Worked questions on an antibody that grips a charged helix

One aspartate on a helix gives this site its character: an acidic side chain that several antibody residues crowd around, with basic residues close by. It belongs to the polymerase nucleotidyl transferase domain-containing protein from Methanosarcinales, and the binder is an antibody Fv made of VH and VL. The structures and the outcomes here are all computed; plausible as the binding effects may look, none has been measured.

The target sequence: MNREEIAKEFADRILSRFEDRIEKIILFGSVARGESGANSDIDVLVVTRQKDIGTMKEICGVAYDVSIRHFTGISPKIYSHDEIVRSLRVMTTFIEEILNDEVPLHGSIRDYRAAT

The starting binder: VH: DVQLQESGPSLVKPSQTLSLTCSVTGDSIKNKRWSWIRKFPGNRLEYMGYVRSDVIEGYNPSLKSRISITRDTSKNQYYLDLNSVTTEDTATYYCANLTKDYWGQGTLVTVSA VL: DIVLTQSPATLSVTPGNSVSLSCRASQSISNELHWYQQKSHESPRLLIKFTSTLMSGIPSRFSGSGSGTDFTLSINSVETEDFGMYFCQQHYSMHGTFGGGTKLEIK

Predicted structure:
Amino acid sequence: MNREEIAKEFADRILSRFEDRIEKIILFGSVARGESGANSDIDVLVVTRQKDIGTMKEICGVAYDVSIRHFTGISPKIYSHDEIVRSLRVMTTFIEEILNDEVPLHGSIRDYRAAT
Amino acid sequence: DVQLQESGPSLVKPSQTLSLTCSVTGDSIKNKRWSWIRKFPGNRLEYMGYVRSDVIEGYNPSLKSRISITRDTSKNQYYLDLNSVTTEDTATYYCANLTKDYWGQGTLVTVSA
Amino acid sequence: DIVLTQSPATLSVTPGNSVSLSCRASQSISNELHWYQQKSHESPRLLIKFTSTLMSGIPSRFSGSGSGTDFTLSINSVETEDFGMYFCQQHYSMHGTFGGGTKLEIK
Repeated sequence: MNREEIAKEFADRILSRFEDRIEKIILFGSVARGESGANSDIDVLVVTRQKDIGTMKEICGVAYDVSIRHFTGISPKIYSHDEIVRSLRVMTTFIEEILNDEVPLHGSIRDYRAAT
Repeated sequence: DVQLQESGPSLVKPSQTLSLTCSVTGDSIKNKRWSWIRKFPGNRLEYMGYVRSDVIEGYNPSLKSRISITRDTSKNQYYLDLNSVTTEDTATYYCANLTKDYWGQGTLVTVSA
Repeated sequence: DIVLTQSPATLSVTPGNSVSLSCRASQSISNELHWYQQKSHESPRLLIKFTSTLMSGIPSRFSGSGSGTDFTLSINSVETEDFGMYFCQQHYSMHGTFGGGTKLEIK
């Protein structure tokens, strides 16, 4: 199973468990650019509706389970709706890199710019 | 109240493509897992696959070379295409959302010359 | 691919007696095992999700247990309406699978 397919499995599991509490799931970084090496993690942005530590811990648990299953590292970057909207307004270096690398698995962070 | 209804042919010839439609009312099909399951003569169930979105889908490996599950969110429908059918594909076909335990009534499809 | 093996294939029981149905997974699926009932000419119905969570409207004589690879559906004091097919199902992997089924029939 290639790394993009593994990222899709992760996305499917968190959408099934958390439903509408998950707004966006975006593959980025070296895997999204097609530049991954043998030890590269699969970088995935997860945007939640609200900041909730319990949900964040559960998402990390799913990332761990999928990582073990496929012998590869999933690195979730978990942010709330408000945190991403704020980052887009100031155009932080992190959000610029996401916008450049973005491979949408569920929605797109570009959707927030249309709403703002 | 969510309702699922299968539609399509009841008879398909060998080597043709079996095409079925699931019409969903009472809920949006967006961002949810929508499955096709079939029941063979002899009461065995087989999970065929699902679609969630344009990028998230999963298929039973035994069918992967000849199955496609797609959706049309504007019609609130999703579809099964099974290519190159044989008589062994004769079954009752169900559309379902397994998370919510929503099922259609099932439609019998016979593959016969 | 995760194979679910159900045993026995057929279980004959006199109403009023209790039974247990087995489902074994080819690899660990944690607690993500679900049980369905299907009667003749009906769509399947979810009885138990996540090993042991009884669905609303399902009689309390049904229960589930197990973890990892070994799972059991128990029916205390079988009633005539309980006869039919029983399937275990998992969606722990990317695609789901069903077990081969157990037919519960009158002895």

Residues are numbered sequentially along each chain. The aspartate is D12 of the target. In the starting model, R33, Y50 and R52 of VH all bond to it, and I56 of VH packs against it. Nearby, V55 of VH lies on the target's K8 and L105, and N31 of VH on its H106. From the other side, E32 of VL pairs with the target's R13 and R17, Y92 of VL covers R13 and R69, and M94 of VL rests on K8 and E9. Each candidate below makes one change to the running best, which at first is this starting design.

Describe the binding consequence of V to N at position 55 of VH, in the second heavy-chain loop. Decline, by the prediction, so the running best stays. V55 packs on the target's K8 and L105, and its backbone hydrogen-bonds to K8. With N55 the model settles on no reliable placement, so no new contacts can be read. A likely reason is that a polar amide is a poor replacement for a greasy side chain against L105.

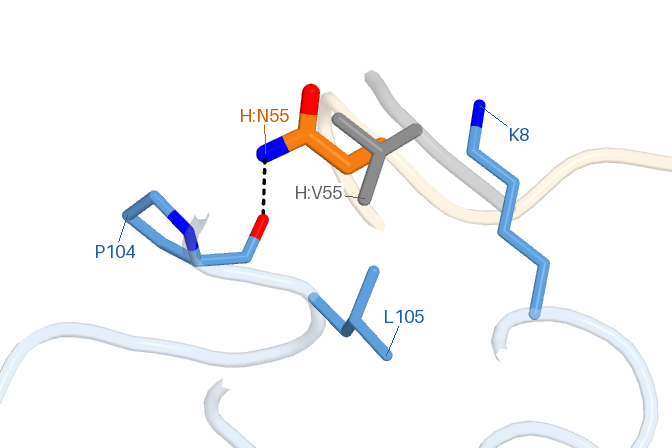
V to N at position 55 of VH, with the old side chain gray, the new one orange, and the target's K8, P104 and L105 blue. Here and below, any dashes link polar atoms that lie close in one sampled model; the text goes by what most predictions agree on, which may be fewer bonds.

Does Y to S at position 50 of VH, also in the second heavy-chain loop, push the affinity up or down? Down, and by a wide margin in the prediction; the running best is kept. Y50 both hydrogen-bonds to the target's D12 and packs against it. The S50 model is too uncertain to show what replaces this. Serine keeps a hydroxyl but has no ring, so the loss of bulk probably matters.

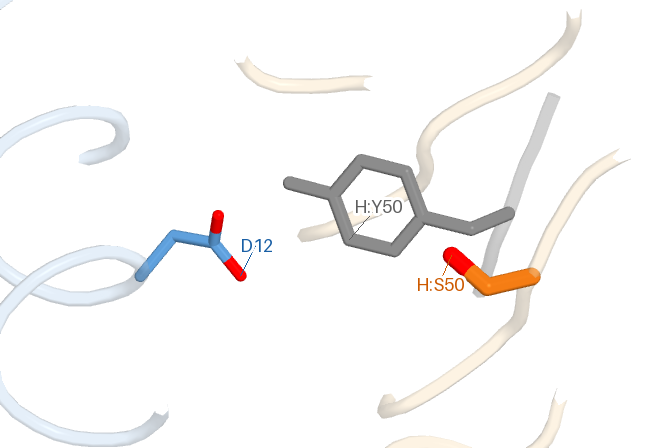
Y to S at position 50 of VH, beside the target's D12.

If E to Q at position 32 went into the first loop of VL, would the complex be more or less stable? Much less stable, the model predicts, and the change is dropped. E32 forms salt bridges with the target's R13 and R17. Glutamine is nearly the same size but carries no charge, so the missing negative charge is the natural suspect, although the Q32 pose is not dependable enough to confirm it.

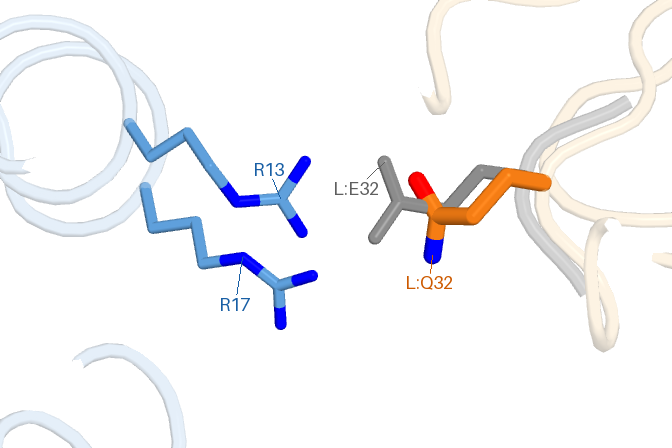
E to Q at position 32 of VL, laid onto the earlier design's pose, with the target's R13 and R17.

Predict the consequence for target engagement of R to K at position 52 of VH. Probably much weaker engagement, so the running best is unchanged. R52 does several jobs at once: a salt bridge to D12, hydrogen bonds to D12's backbone and to S16, and packing on L15, all on the target. Lysine keeps the positive charge, yet the model finds no trustworthy arrangement for it. Charge alone is apparently not enough; lysine has fewer hydrogen-bonding groups to share among these partners.

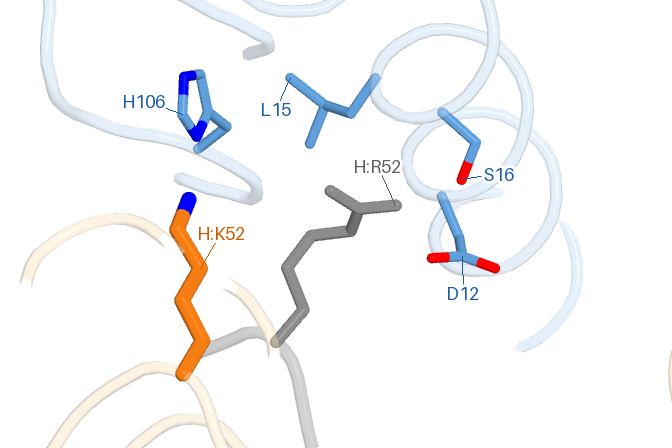
R to K at position 52 of VH, laid onto the earlier design's pose, with the target's D12, L15, S16 and H106.

What does R to Q at the same position 52 of VH do to the interaction? It loosens it, by the prediction, and R52 remains in the running best. Here the model places the binder differently on the target, and Q52 packs on C60 instead of holding D12, L15 and S16. Glutamine can hydrogen-bond but cannot form a salt bridge with D12, which may be why the original placement is not kept.

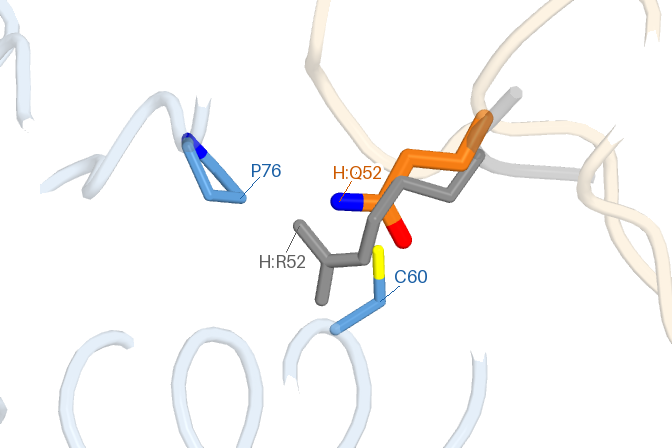
R to Q at position 52 of VH, with the old binder laid onto the new pose, and the target's C60 and P76.

What follows for binding from I to Y at position 56 of VH, beside V55? Decline, and a large one as predicted; the running best stands. I56 packs on the target's A11 and D12. The Y56 model offers no clear pose, so its contacts cannot be read. Tyrosine is much bulkier, and a fair inference is that it does not fit the space isoleucine occupies.

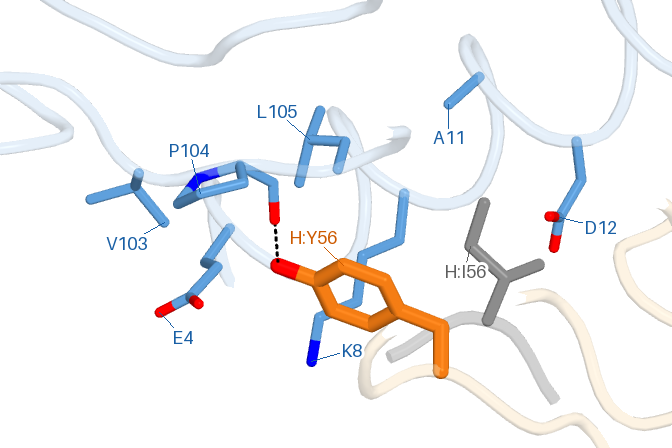
I to Y at position 56 of VH, with the target's E4, K8, A11, D12, V103, P104 and L105.

Would P in place of I at position 56 of VH push the affinity up or down? Down, the prediction says, and isoleucine is retained. The binder shifts to another pose, in which P56 has no lasting contact with the target, so the packing on A11 and D12 is gone. Proline is smaller and stiffens the backbone, which may disturb this loop.

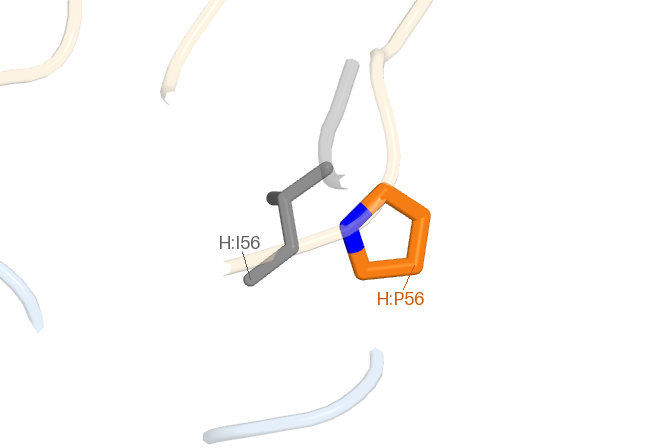
I to P at position 56 of VH, with the old binder laid onto the new pose and no target residue close enough to be drawn.

If Y to R at position 92 went into the third loop of VL, would the complex be more or less stable? Less stable, by the prediction, so the change is not carried forward. The backbone hydrogen bond to the target's R13 survives, and R92 gains a salt bridge with D65. But the tyrosine's packing on R13 and R69 disappears, M94 of VL loses its packing on K8, and R92 now sits near R69. Two positive charges side by side probably cost more than the new bridge returns.

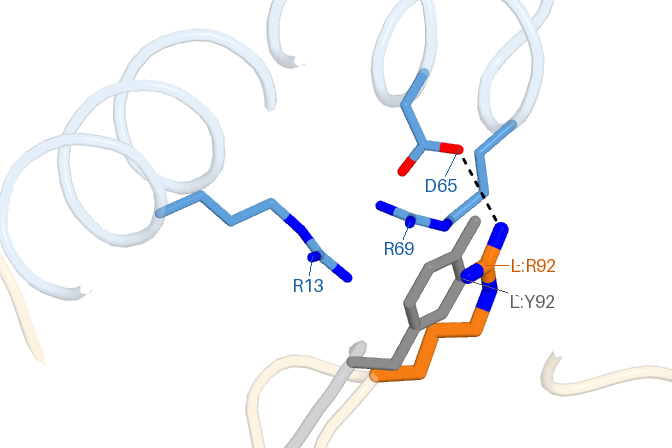
Y to R at position 92 of VL, with the target's R13, D65 and R69.

Predict what T to D at position 99 of VH, in the third heavy-chain loop, does for target engagement. Probably stronger engagement, and D99 joins the running best. T99 has no steady contact with the target, whereas D99 hydrogen-bonds to S16. The likely benefit is a new polar partner gained where little was at stake.

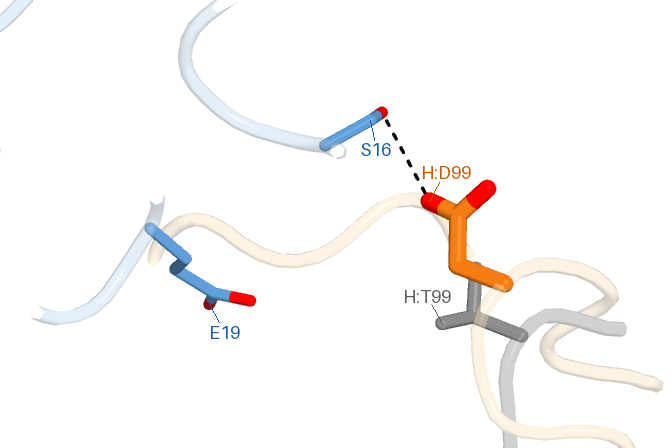
T to D at position 99 of VH, with the target's S16 and E19.

Back at position 55 of VH, what does V to F do to the interaction? It loosens it greatly in the prediction, and the running best keeps valine. F55 still makes the backbone hydrogen bond to K8, but its side chain packs on P104 rather than on K8 and L105. Phenylalanine is greasy too, so size is the probable difficulty.

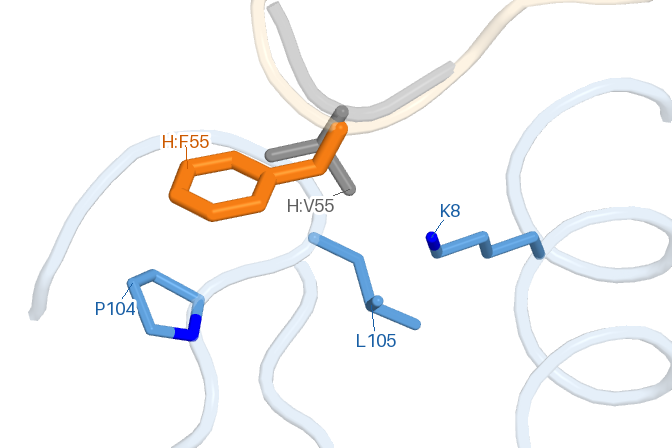
V to F at position 55 of VH, with the target's K8, P104 and L105.

Describe the consequence of R to T at position 52 of VH. Decline, again predicted to be large, and R52 stays. Threonine is short and uncharged, so it can hardly be expected to replace arginine's links to D12, L15 and S16. The model gives no firm pose for T52 that would show what it does instead.

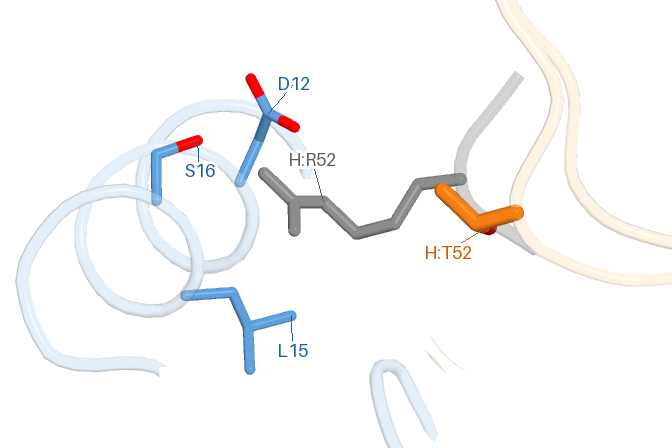
R to T at position 52 of VH, laid onto the earlier design's pose, with the target's D12, L15 and S16.

And R to M at position 52 of VH: affinity up or down? Far down, by the prediction, and the running best is untouched. Methionine has length and could in principle pack on L15, but it has no charge for D12 and little to offer S16. That is the likely flaw, though M52's own placement is unresolved.

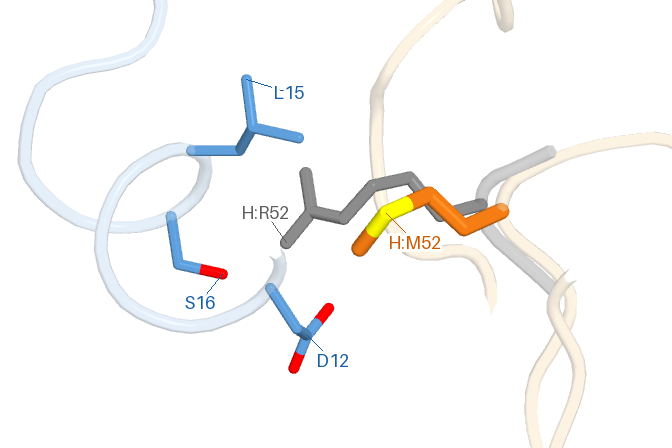
R to M at position 52 of VH, laid onto the earlier design's pose, with the target's D12, L15 and S16.

If R to Y at position 33 went into the first loop of VH, would the complex be more or less stable? Much less stable, as modelled, so R33 is kept. R33 forms a salt bridge with D12. In the Y33 model the binder sits elsewhere, with Y33 packing on the target's A63, Y64 and S67 and hydrogen-bonding to the backbone of I74. Tyrosine has no positive charge to offer D12, which may help explain the move.

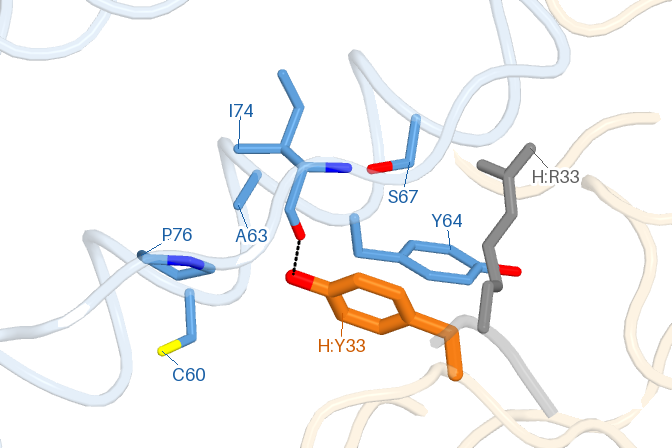
R to Y at position 33 of VH, with the old binder laid onto the new pose, and the target's C60, A63, Y64, S67, I74 and P76.

Predict the consequence for engagement of S to T at position 93 of VL, between Y92 and M94. Probably stronger engagement, and T93 enters the running best. S93 has no steady contact, and T93 only grazes R13. Around it, E32 of VL gains a salt bridge with R69, and M94 of VL packs on R13 instead of K8, while Y50 of VH loses its hydrogen bond to D12. With gains and losses mixed, the contacts do not settle why it improves.

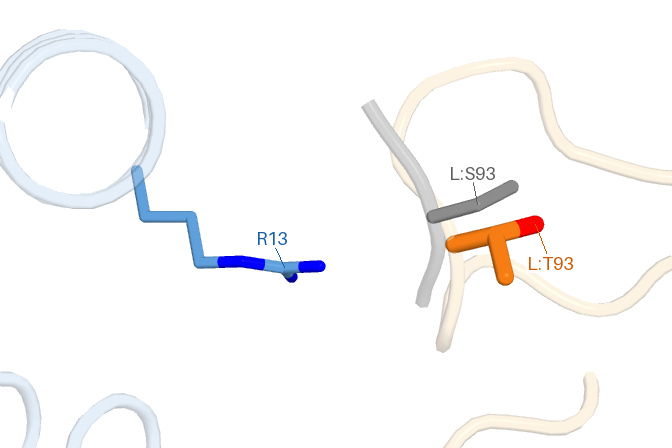
S to T at position 93 of VL, with the target's R13.

With T93 in place, what does Y to R at position 92 of VL do to the interaction? It loosens it, by the prediction, and tyrosine stays. R92 keeps the backbone hydrogen bond to R13 and the packing on R69, and Y50 of VH even recovers its hydrogen bond to D12. Against that, M94 of VL no longer packs on R13, and like charges again meet at R69, the probable cost in both backgrounds.

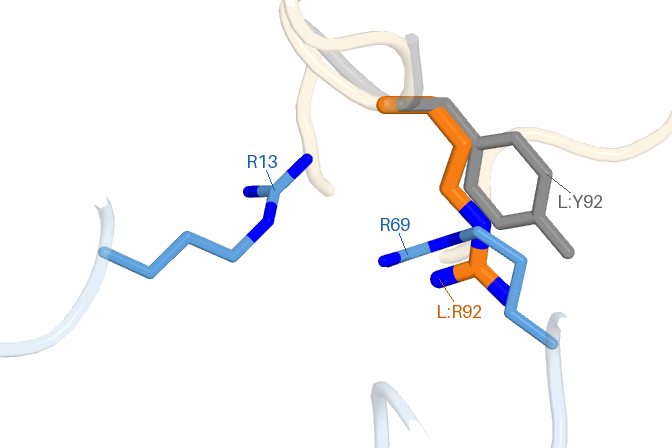
Y to R at position 92 of VL, with the target's R13 and R69.

A verdict on I to L at position 56 of VH? Improvement, in the prediction, and L56 becomes part of the running best. L56 keeps the packing on A11 and D12 and adds K8. Y50 of VH regains its hydrogen bond to D12, while R33 of VH loses its salt bridge there. Leucine is the same size as isoleucine but differently branched, and the broader packing may outweigh the lost bridge.

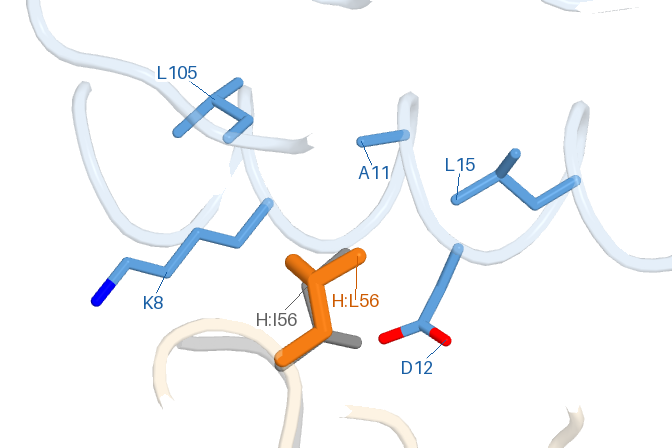
I to L at position 56 of VH, with the target's K8, A11, D12, L15 and L105.

Does Y to H at position 50 of VH send the affinity up or down? Down, the model predicts, so tyrosine remains. H50 keeps the hydrogen bond to D12 but not the packing on it. R33 of VH regains its bridge to D12 and bonds to S16, yet L56 of VH no longer packs on D12, E32 of VL loses R69, H91 of VL loses its backbone bond to R13, and D99 of VH lies near the like-charged E19. The smaller ring probably covers D12 less well.

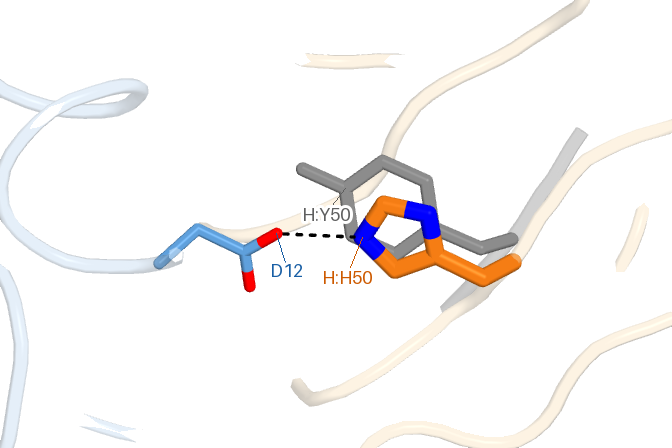
Y to H at position 50 of VH, with the target's D12.

The overall best is therefore the starting design with three changes: T to D at position 99 and I to L at position 56 of VH, and S to T at position 93 of VL. It is predicted to be far better than the start, with a confidently modelled interface that also includes a salt bridge from K100 of VH to the target's E19.

The final binder: VH: DVQLQESGPSLVKPSQTLSLTCSVTGDSIKNKRWSWIRKFPGNRLEYMGYVRSDVLEGYNPSLKSRISITRDTSKNQYYLDLNSVTTEDTATYYCANLDKDYWGQGTLVTVSA VL: DIVLTQSPATLSVTPGNSVSLSCRASQSISNELHWYQQKSHESPRLLIKFTSTLMSGIPSRFSGSGSGTDFTLSINSVETEDFGMYFCQQHYTMHGTFGGGTKLEIK

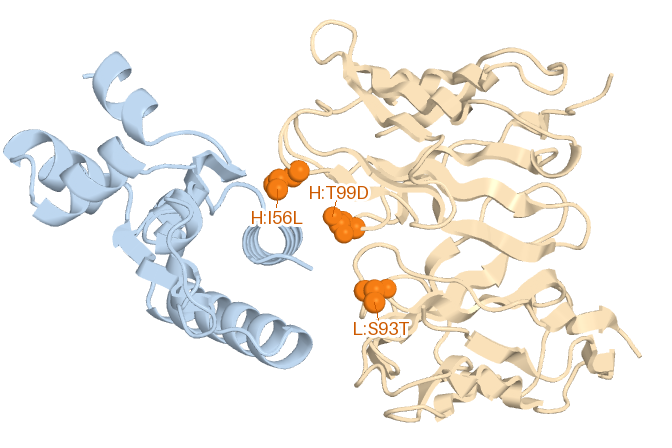
The whole final complex, with the target pale blue, the binder pale orange, and the side chains that differ from the start shown as orange spheres.

What does this target want from a binder? The predictions favor an arginine at position 52 of VH, reaching D12, L15 and S16 together; lysine, glutamine, threonine and methionine all fall short. They favor tyrosine at position 50, where both a hydrogen bond and ring packing meet D12. Position 55 wants a compact greasy side chain, neither polar like asparagine nor large like phenylalanine. Position 56 wants leucine, with isoleucine next and tyrosine or proline best avoided. An acid at position 99 suits S16. R33 is less clear: tyrosine there is predicted to be harmful, yet the best design does without the arginine's bridge to D12.

On VL, the predictions favor a negative charge at position 32, facing the target's basic R13 and R69, and an aromatic side chain at position 92, where arginine is disfavored twice beside R69. Threonine at position 93 helps for reasons the contacts leave open. The broad lesson is to meet D12 with positive charge and close packing, to meet the arginines with negative charge, and to keep like charges apart.